# Designing a minibinder for xylose isomerase

Target, xylose isomerase from Bacillaceae: MSNIPVAVQMYTLREESEQDFAGTLKKVAELGFDGVEFAGFGGLTAKEVKALLDEFGLQAAASHIPLDELENNLAGVIDDQKIIGSKYIVCPYLMPDRRSEEDYKKLISFLDQAGATCRSEGITLCYHNHDFELERLSDDRMALESIFEDTNSENLKAELDVYWLTKAGEKPVEWINRYQNRTPLIHLKDMTMDADQFFAELGTGGVDIEAVLSIGEKADVQWWIVEQDSSRKTPFESIEISRDYLEKIGIM

Starting binder: MDEFDYFYDYFKDLLYDLERYLEDNGDGDDDFKDITFDDFKDIASKKPGFKNMSESELRIIYELLKKHDFHDFDDDDQYDALFDALRAMFF

A model of the two together, with the target as the first chain:
Amino acid sequence: MSNIPVAVQMYTLREESEQDFAGTLKKVAELGFDGVEFAGFGGLTAKEVKALLDEFGLQAAASHIPLDELENNLAGVIDDQKIIGSKYIVCPYLMPDRRSEEDYKKLISFLDQAGATCRSEGITLCYHNHDFELERLSDDRMALESIFEDTNSENLKAELDVYWLTKAGEKPVEWINRYQNRTPLIHLKDMTMDADQFFAELGTGGVDIEAVLSIGEKADVQWWIVEQDSSRKTPFESIEISRDYLEKIGIM
Amino acid sequence: MDEFDYFYDYFKDLLYDLERYLEDNGDGDDDFKDITFDDFKDIASKKPGFKNMSESELRIIYELLKKHDFHDFDDDDQYDALFDALRAMFF
């Protein structure tokens, strides 16, 4: 029986958070989630965010931090994570104009060095994939493969996103198995079975979420992170459906 | 943040080329709904800021433009709403 905690990536609730950041966190706690992954602090300081987490009984699972901010203010990012109690900093996205082979070499060197700095402060740096990193470089390796194979595994870990892997034609369980003990975070995202291949509530789509959960437990995953980038329902209705699914199968 | 702000000019430039495409294929019904994804992809994949996007990223932009029924290249409010939605997709 798993006791791996479950968080929500706050990007899912971005419109609600903009209107009422504190109220949105409160509702996440009321739904029974153990924590949140941040995508910004809604204009609050880290201390104000910490106070809200303590009030509502939520943990900080991780923070998504844009690459430019990591490059130019890593020390400040680390200080904020220590205040909120987050053990994970995630690089979530690489801008399209920074995807040349030379750009990937620079990214890999940076992530390795920044990861060592984070590690010296008790924080783990992770990289979160989309689909574009699954495209092959001139040496016939996928870019995502290069990111993990060419960095020190103690300095950089993975936040594997099962929706984006599936969208790229990959099998998430194969990736999780390959990077077992190096994948502390998994984004749980489901995909519609129609031609749109759009975002779906967990358990309603074609991603084998139960297989992901099973292999992730073996792989020493530390957090399950629910995200749904867009919804045909309200975002709270959608995460409630996903929460109910996870309860049904014994995860929450 | 600052990195994503350079994307504003690239997005405006793409919209200009889409407008030209509609004019050049001119049947007087110059609605973005008439552009296929394949034609959009061919135009966008050659442009700075977009040429290294994945097909999935380009499809998201294409569907965003269709959803907003973009048809008025002089409407600053429509433009700003599209850019804000686009900016949000990358976090």

All structures and binding changes here are computational predictions, unconfirmed by measurement.

## F90L

Problem: Binder F90, in helix 4, rests against target Y93. Is F90L an upgrade or a downgrade for binding?

Solution: Neither; the prediction is a sideways move, so the starting design stays. Leucine only grazes target Y93, suggesting that the aromatic ring is dispensable.

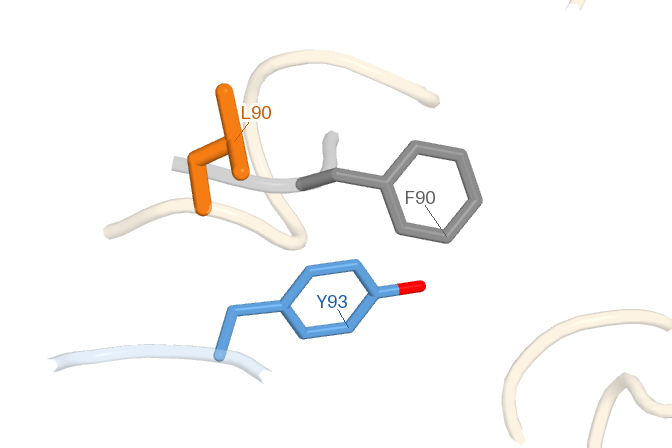
F90L beside target Y93, with the old side chain gray, the new one orange and target residues blue. Throughout, dashed lines are the polar contacts of just the one model drawn; the description keeps to bonds found in a majority of the models.

## S56K+A88Y

Problem: Binder S56 (helix 3) hydrogen-bonds to target D131 and touches K167; binder A88 (helix 4) contacts target Y11. What would you anticipate from S56K+A88Y?

Solution: A large predicted decline, with no reliable binding pose. Lysine may repel target K167, or tyrosine may crowd Y11.

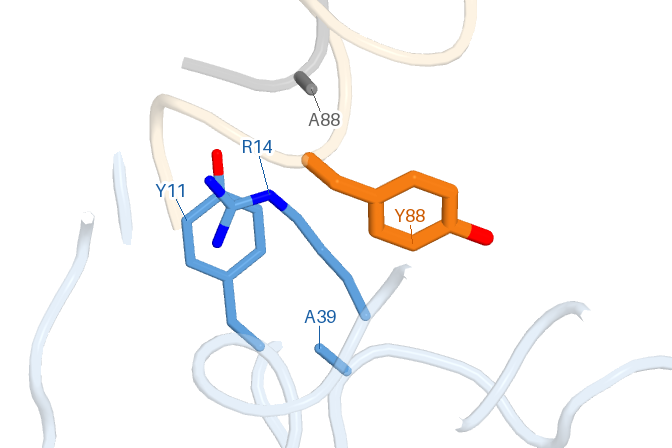
A88Y near target Y11, R14 and A39.

## Y6F+S56R+E57K+F91M

Problem: Binder Y6 grazes target D97, S56 hydrogen-bonds to target D131, E57 pairs with target R99, and F91 touches target P66. True or false: Y6F+S56R+E57K+F91M outperforms the starting design.

Solution: False; it is predicted to underperform badly and cannot be placed confidently. Positive charges beside target K167 and R99 are plausible causes.

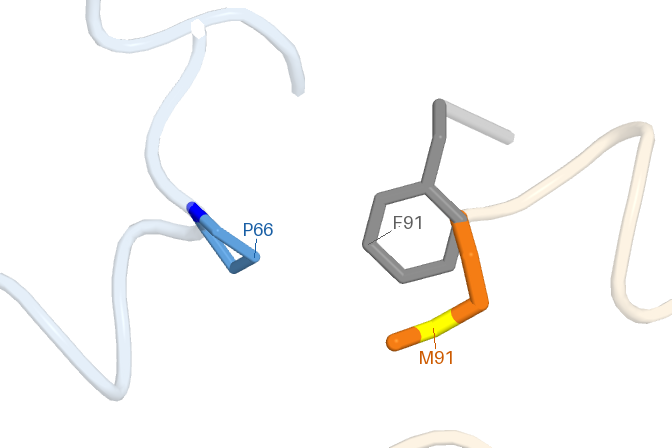
F91M near target P66, with the variant overlaid on the earlier pose.

## S56G

Problem: Binder S56 lies against target K167 and hydrogen-bonds to D131. Is removing its side chain with S56G an upgrade or a downgrade?

Solution: A large predicted upgrade, making this the best design so far. Glycine only brushes target D131, W164 and K167, so direct contacts do not explain the gain. Helix 3 may need clearance here, which would also fit the lysine and arginine variants.

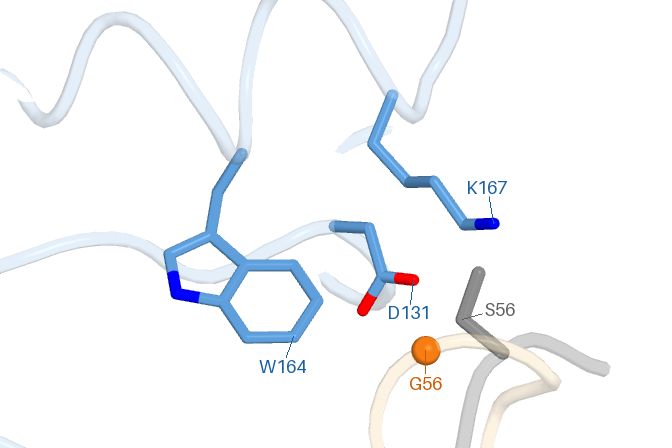
S56G among target D131, W164 and K167.

## F7L+N52F+S54D+I60V

Problem: Binder F7 touches target M95, loop residues N52 and S54 contact target P96 and D131 respectively, and I60 nestles against target W164, F199 and D229. What would you expect from F7L+N52F+S54D+I60V?

Solution: A steep predicted decline, without a dependable pose. Aspartate may repel target D131, while the smaller valine may leave a hydrophobic patch underfilled.

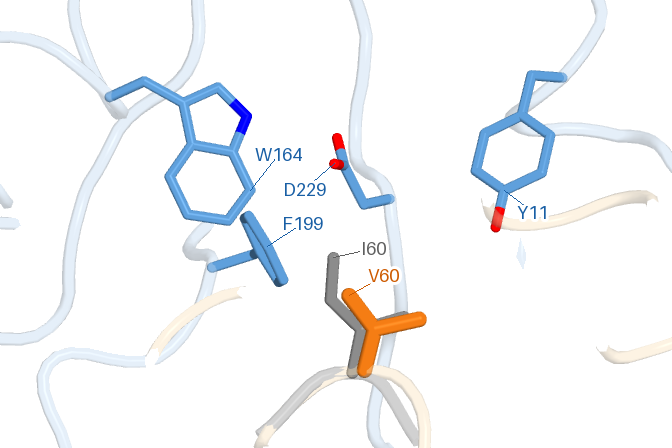
I60V near target W164, F199 and D229, with the variant overlaid on the earlier pose.

## E3F+E57R+A88L+F90H

Problem: Binder E3 and E57 form salt bridges with target R98 and R99, while binder A88 and F90 touch target Y11 and Y93. True or false: E3F+E57R+A88L+F90H beats the best design so far.

Solution: False; predicted binding is far worse, and no trustworthy complex emerges. Removing both acidic partners of the target arginines is a likely cause, though no mutation is isolated.

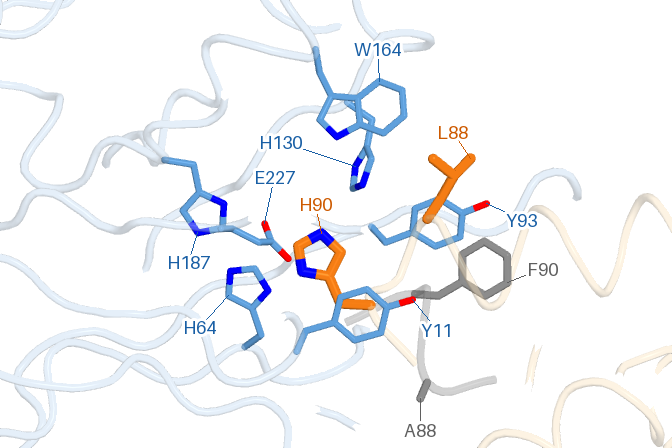
F90H+A88L near target Y11, H64, Y93 and W164.

## Y6R+D84K

Problem: Binder Y6 (helix 1) hydrogen-bonds to target D97, while D84 (binder helix 4) has no stable target contact. Is Y6R+D84K an upgrade or a downgrade?

Solution: A predicted upgrade, and both mutations are carried forward. R6 forms a salt bridge with target D97, and K84 with target E18. Complementing these acids probably helps, although either mutation could dominate.

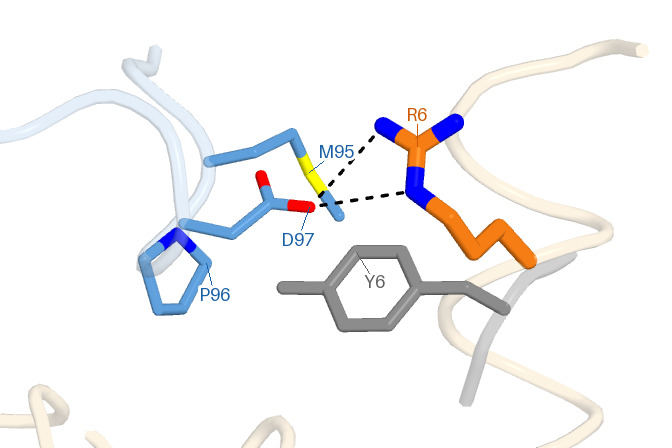
Y6R beside target M95, P96 and D97.

## N52Y+R59H+I60M+E63L

Problem: Binder N52 contacts target P96 and R99. In helix 3, R59 and E63 pair with target D196 and R232, and I60 touches target W164, F199 and D229. What would you anticipate from N52Y+R59H+I60M+E63L?

Solution: A predicted decline. The pose shifts, both salt bridges vanish, and M60 retains only target F199. Poorer anchoring of helix 3 probably outweighs new contacts, such as H59's hydrogen bond to target K167.

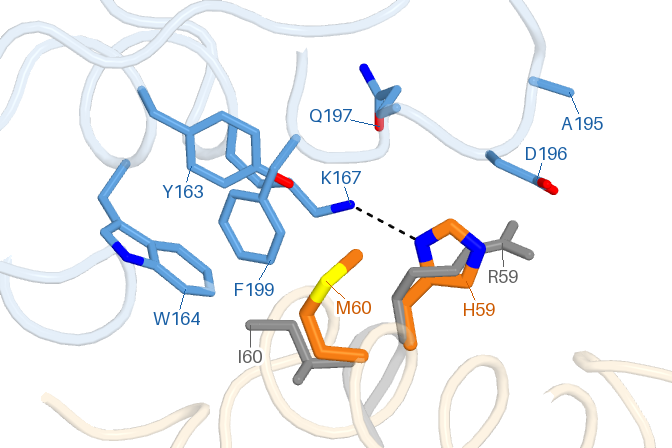
I60M+R59H near target W164, K167, D196 and F199, with the old binder overlaid on the new pose.

## E63N

Problem: Binder E63 leans on target F198 and pairs with R232. True or false: E63N outperforms the best design so far.

Solution: False; it is predicted to underperform. Neutral asparagine loses the salt bridge and hardly reaches target F198, suggesting that the charge matters.

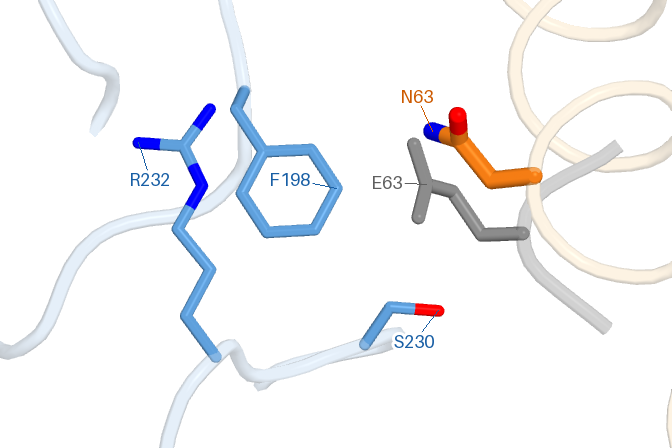
E63N near target F198, S230 and R232.

## E63N+A81K

Problem: Binder E63 pairs with target R232, whereas binder A81 (helix 4) makes no lasting target contact. Is E63N+A81K an upgrade or a downgrade?

Solution: A predicted downgrade. K81 finds no steady partner. N63 does lie against target F198 here, pointing again to the missing salt bridge as the likely cost.

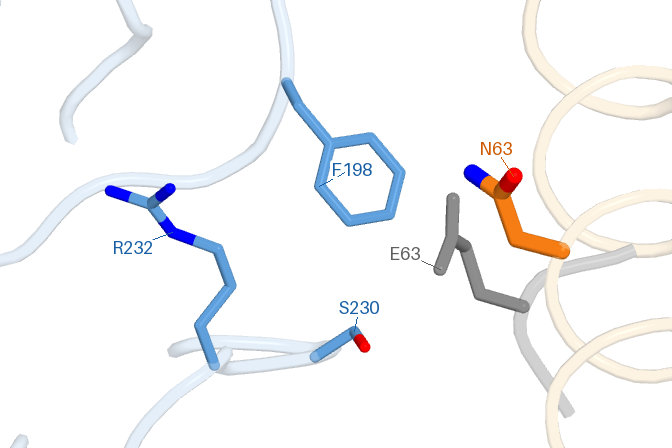
E63N in this variant, beside target F198, S230 and R232.

## K84N

Problem: Binder K84 forms a salt bridge with target E18. What would you expect from K84N?

Solution: Essentially no predicted change, so K84 stays. Asparagine hydrogen-bonds to target E18, so a neutral polar partner apparently suffices.

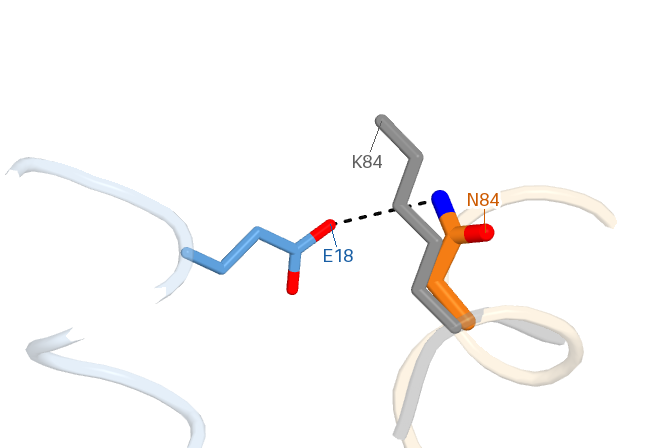
K84N beside target E18.

## N52L+L64I+A85S+F90L

Problem: Binder N52 hydrogen-bonds to target P96 and R99, and F90 touches target Y93 and M95. Binder L64 (helix 3) and A85 (helix 4) lack steady target contacts. True or false: N52L+L64I+A85S+F90L beats the best design so far.

Solution: True; predicted binding improves, and all four mutations are kept. L52 retains the backbone hydrogen bond to target R99, I64 grazes target Y11, S85 remains unengaged, and L90 meets target P66 and M95. Binder F7 also gains target P96 and D97. Better hydrophobic fit may be responsible, but no single mutation can be credited.

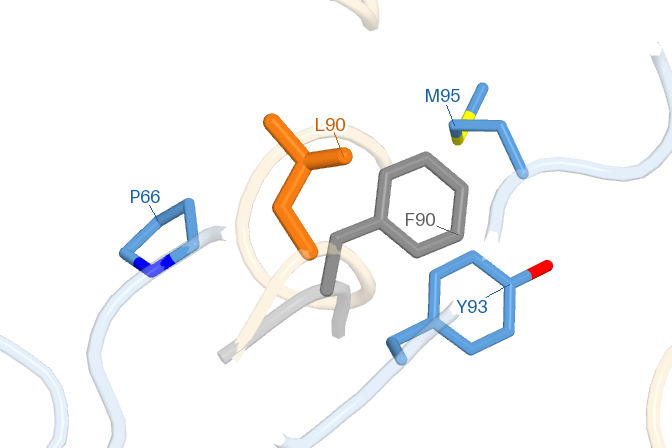
F90L among target P66, Y93 and M95.

## M89A

Problem: Binder M89, in helix 4, only skims target Y11 and Y93. Is M89A an upgrade or a downgrade?

Solution: A large predicted downgrade. A89 touches target Y11 and makes a backbone hydrogen bond to it, but binder L90 trades target P66 and M95 for Y93. Methionine may brace this end of the helix.

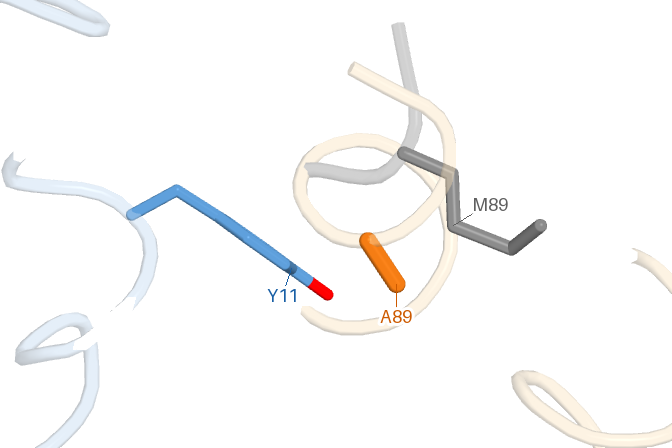
M89A beside target Y11.

## D2E+R59P+E63L+L90I

Problem: Binder D2 grazes target D68, R59 and E63 pair with target D196 and R232, and L90 touches target P66 and M95. What would you anticipate from D2E+R59P+E63L+L90I?

Solution: A predicted decline. E2 has no stable partner, I90 exchanges target M95 for Y93, and both salt bridges disappear. Their loss probably hurts, and proline may also strain helix 3.

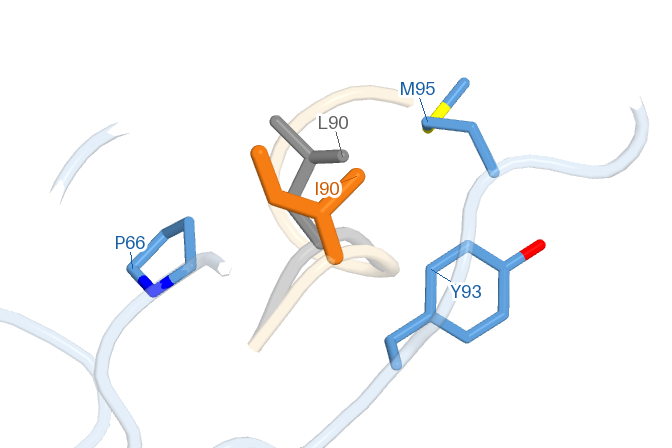
L90I among target P66, Y93 and M95.

## What the target wants

The best design overall carries Y6R+N52L+S56G+L64I+D84K+A85S+F90L and is predicted to bind far better than the start, with a confidently modelled interface.

Final binder: MDEFDRFYDYFKDLLYDLERYLEDNGDGDDDFKDITFDDFKDIASKKPGFKLMSEGELRIIYEILKKHDFHDFDDDDQYDALFKSLRAMLF

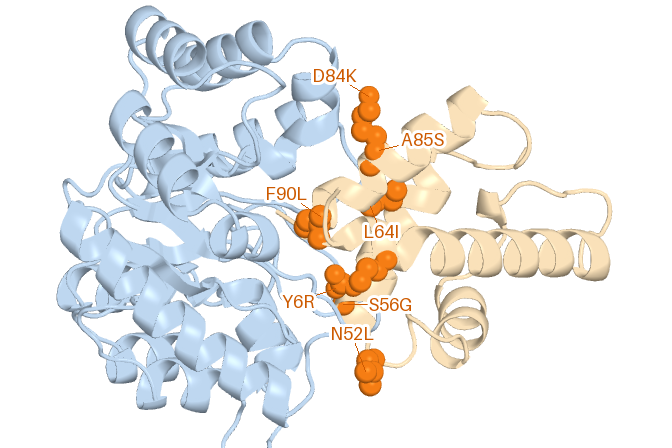
The final complex, with the target pale blue, the binder pale orange and mutated side chains as orange spheres.

The predictions favor glycine at binder position 56, the clearest individual gain, and charges that complement the target. Binder E3, E57 and E63 meet target R98, R99 and R232, while binder R6, R59 and K67 meet target D97, D196 and E15. Opposite target E18, position 84 accepts lysine or asparagine.

The favored design also has hydrophobic side chains on nonpolar patches: F7 on target M95 and P96, I60 on target W164 and F199, A88 on target Y11, and L90 and F91 around target P66. Binder M89 appears worth keeping despite its slight direct contact.

The predictions discourage neutralizing binder E63 or trimming M89 to alanine. Long positive side chains at 56 or 57, bulk at 88 and proline at 59 also look unfavorable, although that evidence comes only from combined mutations.